# Side-chain replacements in a nanobody against a STAS domain protein

The target was a STAS domain-containing protein from Chromobacteriaceae.

Target sequence: MALSIIAGHEQTIYQAAQWRAELDAALRSGEDILLDLSAIEEIDCAGAQVLLWLQREGARLERRVELLSPSRALGAFLLLMGMEDELAFTRGGGGDGS

Starting nanobody, numbered sequentially along its chain: EVQLVESGGGLVQPGGSLTLSCAASGFPVSRYFMAWYRQAPGKKRELVAGISTGGTIIYMDSVKGRFTISRDNAKNSVYLQMNSLRAEDTAVYYCARVRSLSDILQGEALSWGQGTLVTVSS

Computed backbone of the complex, before any changes:
């Protein structure tokens, strides 16, 4: 069974430790993870590192982790930092096809 | 004294909708992870949806897209909007106050409501 998780609006250095702990608990539950990123309004390098860690750790545990629907703010941050290819998004990437 | 009072349960036909309410007293709902669980006859209590202090929301896959959890800090209440109800959604629904996401996933709560019965039947 999969857990559908919707990330909160702010994912910066001030949230990163808690967010990583929450996602780690979800991974340890044995459930697959569908992480909806559409609500993110503010992100920094710390928040992006949590996403990279989640993707890497999910792969290491052979667990399905899907990063869904990146928000405009997330997309803009990844573009600014040249990180567009470091995260694999599932359907509804930053442009939504529009 | 901490209390959680559920309301809004009832009998509804398949495809119908209900809104469950959880009125909290003795603590602010904004400071805790809040969750809805359900228990069908003969089954273990299972997580339905949860909302963290930071606004992170989780759903079991079977209810995603049909159910919506929300929190109203001014009314100190948590809600579960249930749409497109199915017979398998029949259960007693419990509101819970929880310390952490790990505890939500393990079904370990600080406080439970008394439950409200939802019956989906034609």
């Amino acid at each position: 069974m999969a857990l559908s998780i919707i990330a909160g609006h702010e994912q910066t250095i001030y949230q990163a430790a808690q967010w990583r702990a929450e996602l780690d608990a979800a991974l340890r539950s044995g459930e697959d993870i569908l992480l909806d990123l559409s609500a993110i309004e503010e992100i920094d390098c710390a928040g992006a590192q949590v996403l990279l860690w989640l993707q890497r750790e999910g792969a290491r545990l052979e667990r399905r982790v899907e990063l869904l629907s990146p928000s405009r703010a997330l997309g803009a941050f990844l573009l600014l930092m040249g990180m567009e290819d470091e995260l694999a998004f599932t359907r509804g990437g930053g442009g939504d096809g529009s | 004294e901490v209390q959680l009072v559920e309301s809004g349960g009832g009998l509804v036909q398949p495809g119908g909708s209900l809104t469950l309410s959880c009125a909290a007293s003795g603590f602010p709902v904004s400071r805790y992870f809040m969750a809805w669980y359900r228990q069908a006859p003969g089954k273990k209590r299972e997580l339905v949806a949860g909302i963290s202090t930071g606004g992170t929301i989780i759903y079991m896959d079977s209810v995603k897209g049909r159910f919506t959890i929300s929190r109203d800090n001014a009314k100190n209440s948590v809600y579960l909007q249930m749409n497109s109800l199915r017979a398998e959604d029949t259960a007693v629904y419990y509101c819970a106050r929880v310390r952490s996401l790990s505890d939500i996933l393990q079904g370990e709560a600080l406080s439970w409501g008394q439950g409200t019965l939802v019956t989906v039947s034609s």

All structures and changes in binding described here were computed predictions, not measurements.

## S102R

Replacing S102 in the nanobody's CDR3 with arginine left predicted binding essentially unchanged. The serine only grazed target A25, and the much longer arginine did no more. The starting design remained the current lead.

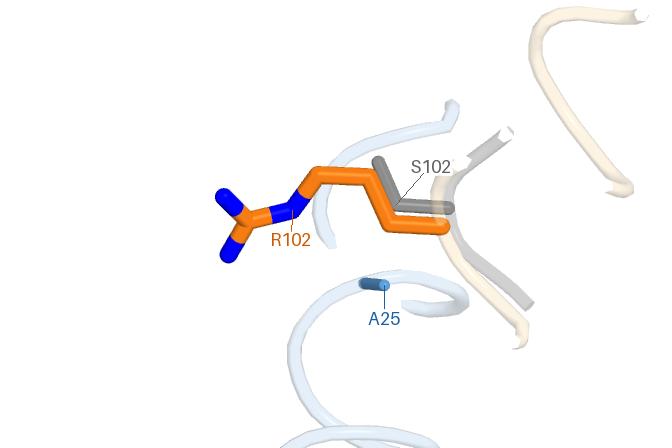
S102R beside target A25, with the old side chain in gray, the new one in orange and the target in blue. In every panel, a dashed line is a polar contact in that particular model; the text counts only contacts that most of the models share.

## I57L

The CDR2 mutant I57L ranked about level with the current lead and was not kept. Both isomers lay against target I6 and shared a backbone hydrogen bond with it. Binder K64 also came to touch I6, with no evident benefit.

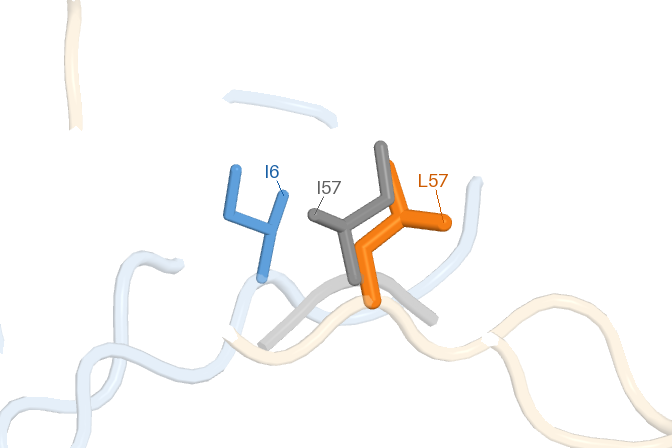
I57L beside target I6.

## S52T

With S52T, also in CDR2, the modelled interaction stayed about as strong. Serine had only brushed the target's helical residue E22, whereas threonine packed against it and formed a hydrogen bond. However, binder I58 lost contact with target I5, which may have offset the gain. The current lead stood.

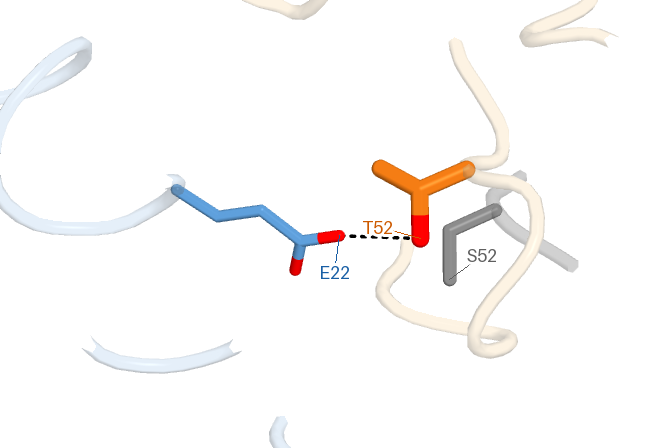
S52T beside target E22.

## L101M

Predicted binding improved with L101M in CDR3. Leucine had rested against target E22; methionine kept that contact and also reached A25, about one turn along the helix. Its longer, unbranched side chain probably covered this surface better, including the alanine's methyl group. This mutant became the current lead.

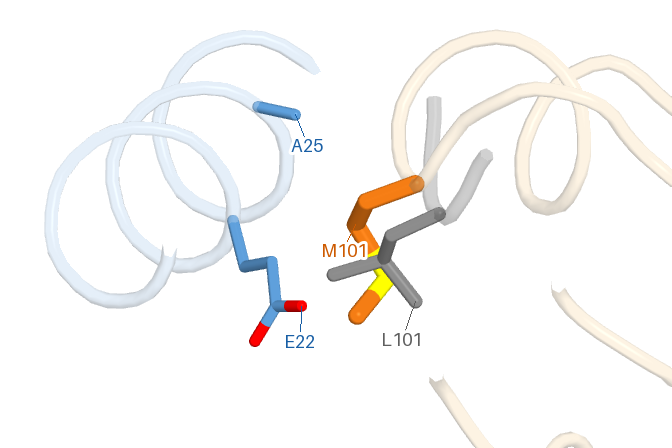
L101M with target E22 and A25.

## S102R with M101

Tried next to the new methionine, S102R made no appreciable difference to predicted binding. Either side chain merely skimmed target A25, and serine was retained.

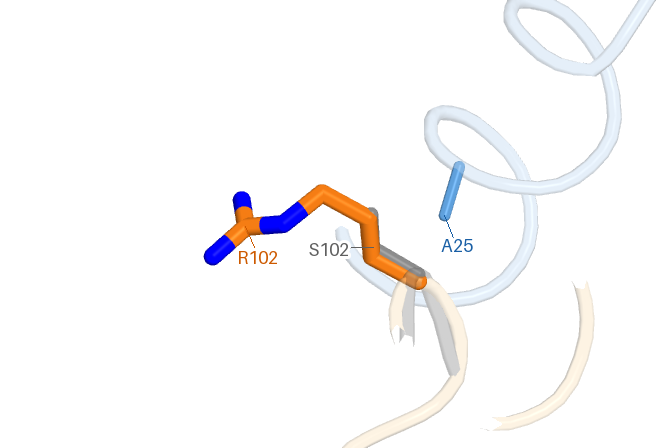
S102R near target A25.

## S52N

The S52N mutant was expected to be a stronger binder. In the current lead, S52 already formed a hydrogen bond to target E22, and asparagine preserved it. The difference appeared nearby, where binder T56 gave up its hydrogen bond to E22 and formed one to the backbone of target G8.

The amide may have satisfied the glutamate while letting CDR2 settle more favorably against the target. S52N was carried forward with L101M.

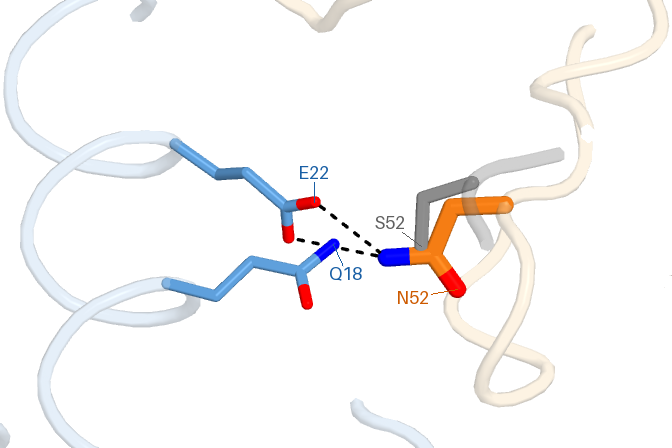
S52N with target Q18 and E22.

## G54L

G54L in CDR2 neither raised nor lowered predicted binding appreciably. Glycine had made glancing contact with target G8 and H9, while leucine lay against Q15 and Q18. The hydrogen bond from binder T56 to target G8 disappeared, perhaps cancelling the value of the new packing. Glycine stayed.

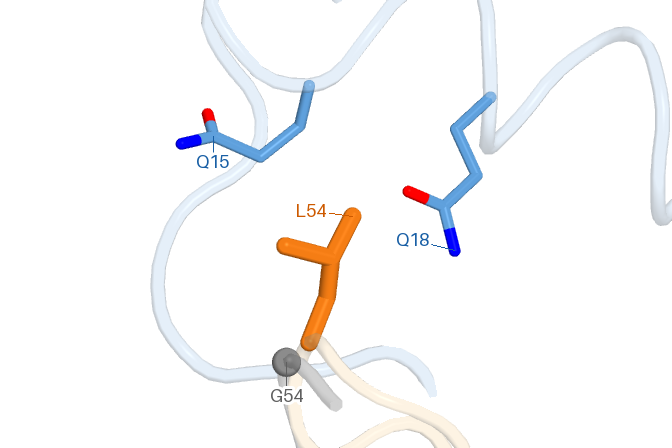
G54L with target Q15 and Q18.

## I57L with N52 and M101

When I57L was made in the current lead, the modelled interaction got stronger. The contacts did not explain why: leucine, like isoleucine, touched target I6 and kept the backbone hydrogen bond to it. This replacement had been neutral in the starting design, so its value may have depended on the intervening changes. The current lead now carried S52N, I57L and L101M.

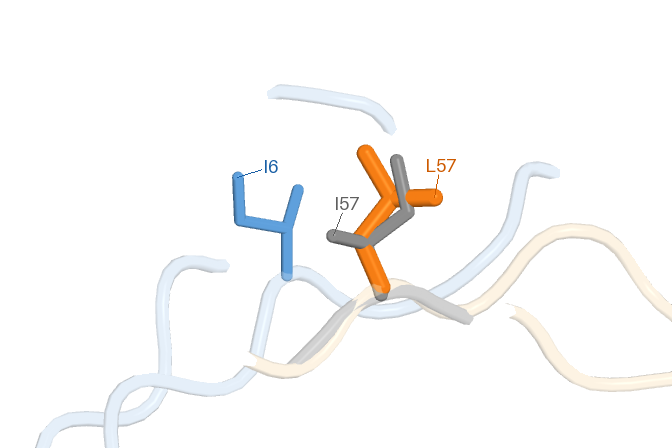
I57L against target I6.

## F33P

Predicted binding was sharply reduced by F33P in CDR1. The phenylalanine had leaned on target E22, but proline made no consistent contact with the target. Binder T53 gained a hydrogen bond to target Q18, and binder I58 reached target L3, yet these did not compensate.

Loss of the aromatic ring and of the bond from binder T56 to target G8 probably contributed, and proline may also have strained the backbone. The mutant was discarded.

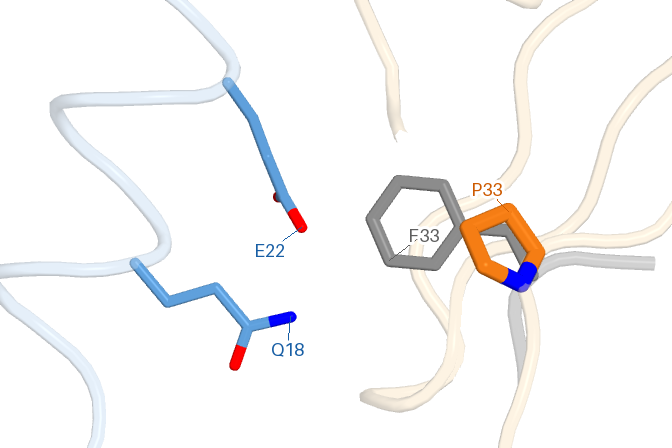
F33P with target Q18 and E22.

## L105I

The CDR3 mutant L105I ranked lower than the current lead and was dropped. Isoleucine kept leucine's contacts with target L3 and A26 and added S29, while binder I58 also met target L3. The added contacts did not account for the decline; possibly a side chain branched nearer the backbone fitted less comfortably between strand and helix.

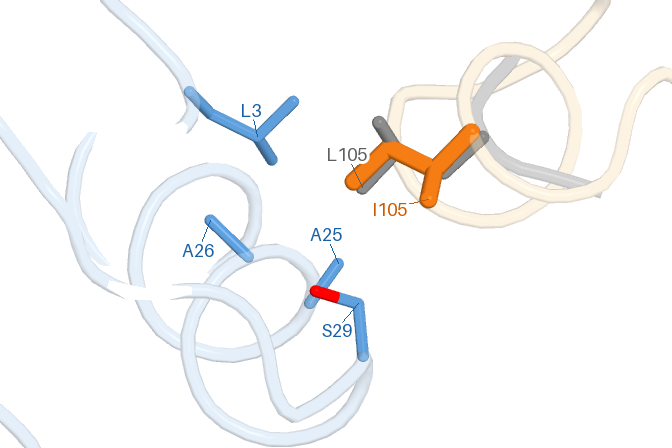
L105I with target L3, A25, A26 and S29.

## I58L

After I58L in CDR2, predicted binding was about the same. Leucine maintained the contact with target I5 and extended to L3, but binder M60 came away from target M1. The exchange appeared roughly even, and isoleucine was retained.

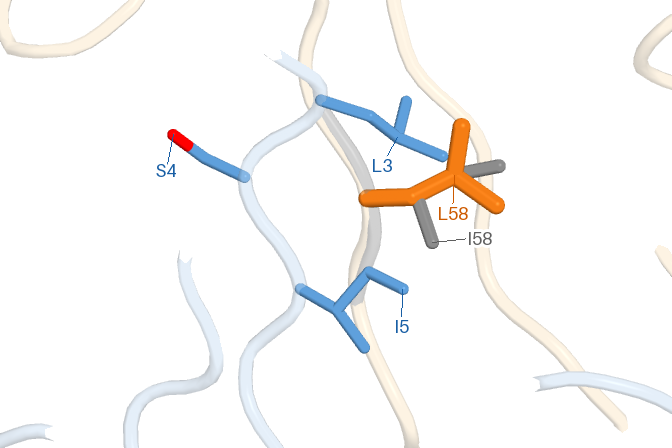
I58L with target L3, S4 and I5.

## S102R with N52, L57 and M101

In this background, S102R ranked alongside the current lead and was not adopted. Arginine, like serine, remained at the fringe of target A25 and found no partner on the target for its charge.

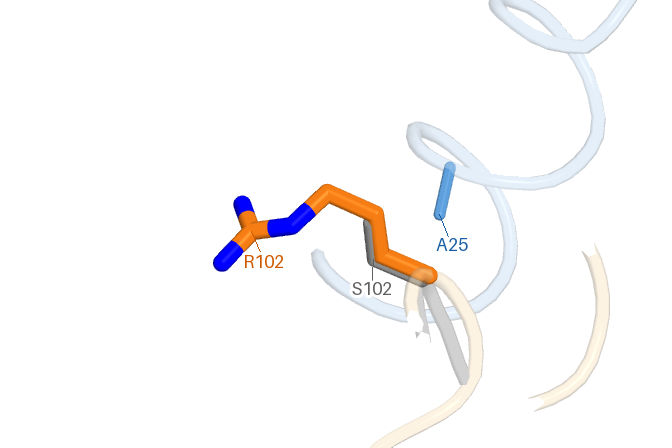
S102R next to target A25.

## L57D

The modelled interaction became much weaker with L57D. Aspartate still touched target I6 and kept the backbone hydrogen bond. Elsewhere, binder N52 gained packing against target E22, and binder T53 a hydrogen bond to target Q18.

The likely cost was chemical: a carboxylate pressed against a hydrophobic side chain gives up some of its surrounding water and receives little in return. Leucine was kept.

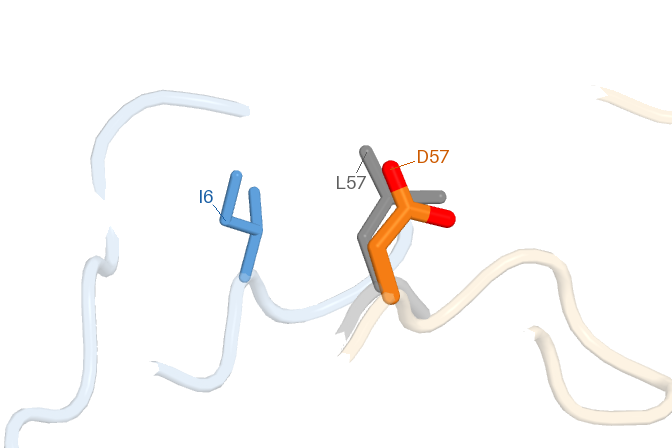
L57D beside target I6.

## I58H

I58H was expected to give a far weaker binder. Histidine touched target I5, as isoleucine had, and also L3, while binder L105 lost its contact with L3. Leucine at position 58 had reached the same target residues without penalty, which suggested that the polar, rigid ring suited this hydrophobic patch poorly and perhaps displaced L105. The replacement was rejected.

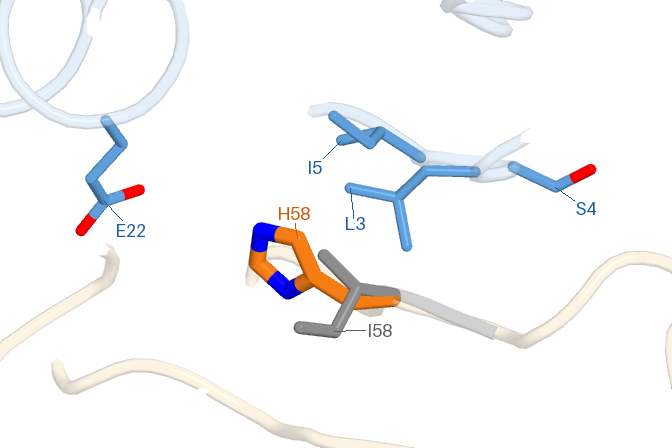
I58H with target L3, S4, I5 and E22.

## M101L

The reversion M101L greatly reduced predicted binding. Leucine still lay against target E22 but no longer reached A25. This mirrored the earlier gain from L101M and supported the inference that spanning both helical residues mattered. Methionine remained in the current lead.

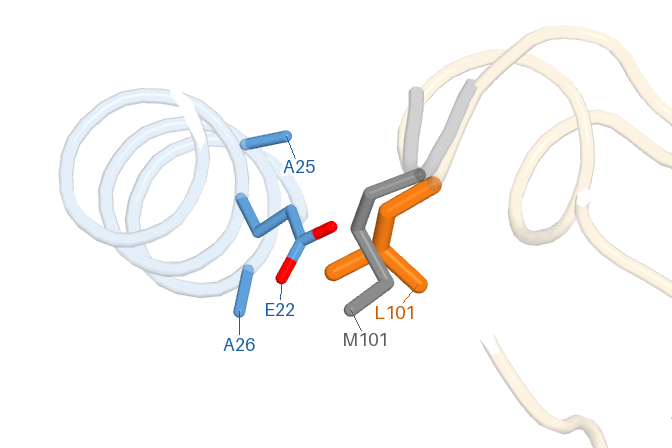
M101L with target E22, A25 and A26.

## N52H

The N52H mutant ranked far lower and was set aside. Asparagine's hydrogen bond to target E22 gave way to a marginal contact. Binder T56 switched from the backbone of target G8 back to E22, and binder I58 parted from target I5. The bulkier ring apparently could not reproduce the amide's geometry, undoing the CDR2 arrangement seen with asparagine.

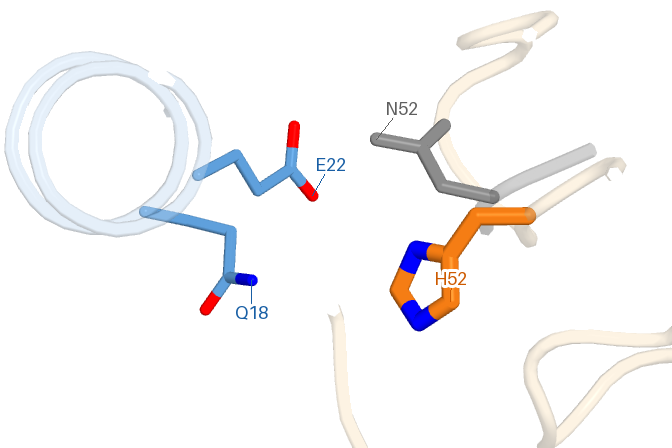
N52H with target Q18 and E22.

## S102A

Predicted binding held steady with S102A. Alanine touched target A25 as lightly as serine had, suggesting that the hydroxyl contributed little. The current lead was unchanged.

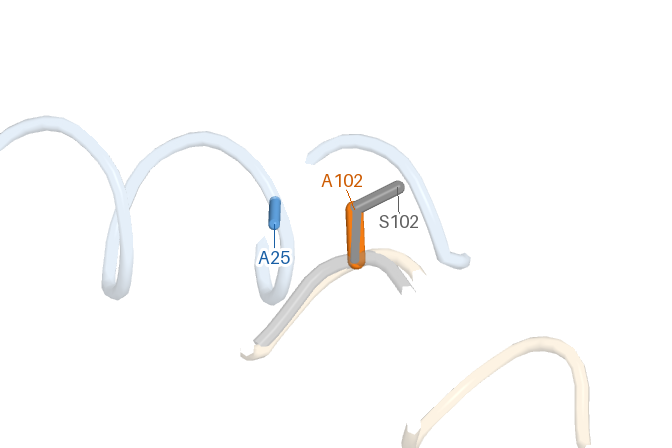
S102A near target A25.

## S52N, I57L and L101M together

The best design carried S52N, I57L and L101M. It was expected to be a much stronger binder than the starting nanobody, and its interface was predicted with confidence.

Final sequence: EVQLVESGGGLVQPGGSLTLSCAASGFPVSRYFMAWYRQAPGKKRELVAGINTGGTLIYMDSVKGRFTISRDNAKNSVYLQMNSLRAEDTAVYYCARVRSMSDILQGEALSWGQGTLVTVSS

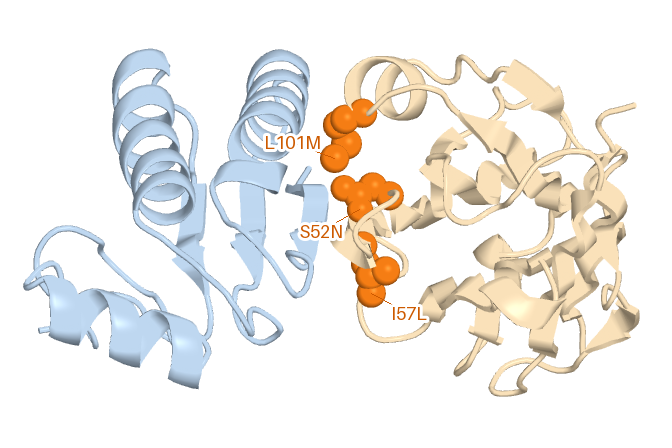
The final complex, with the target in pale blue, the binder in pale orange and the side chains changed by S52N, I57L and L101M as orange spheres.

## What the predictions favored

The predictions favored a binder that engaged both the target's N-terminal strand and the neighboring helix. Along the strand, binder L57, Y59 and D61 formed backbone hydrogen bonds with target I6, S4 and A2, respectively, while binder M60 and K64 rested against target M1 and S4. Aliphatic side chains suited this surface: leucine was best at binder position 57 once N52 and M101 were present, and either isoleucine or leucine served at 58.

On the helix, the preferred binder residues were phenylalanine at 33 against target E22, methionine at 101 spanning E22 and A25, and leucine at 105 bridging A26 and the strand's L3. Position 52 did best with the compact amide of asparagine, which bonded to target E22 while binder T56 bonded to the backbone of target G8.

Leucine at binder position 54 and arginine or alanine at 102 were tolerated but offered no predicted gain. The replacements to avoid were aspartate at 57, histidine at 52 or 58, proline at 33, a return to leucine at 101 and, less severely, isoleucine at 105. Several of these added contacts, so the predictions appeared to favor side chains of suitable shape and polarity over those that simply touched more of the target.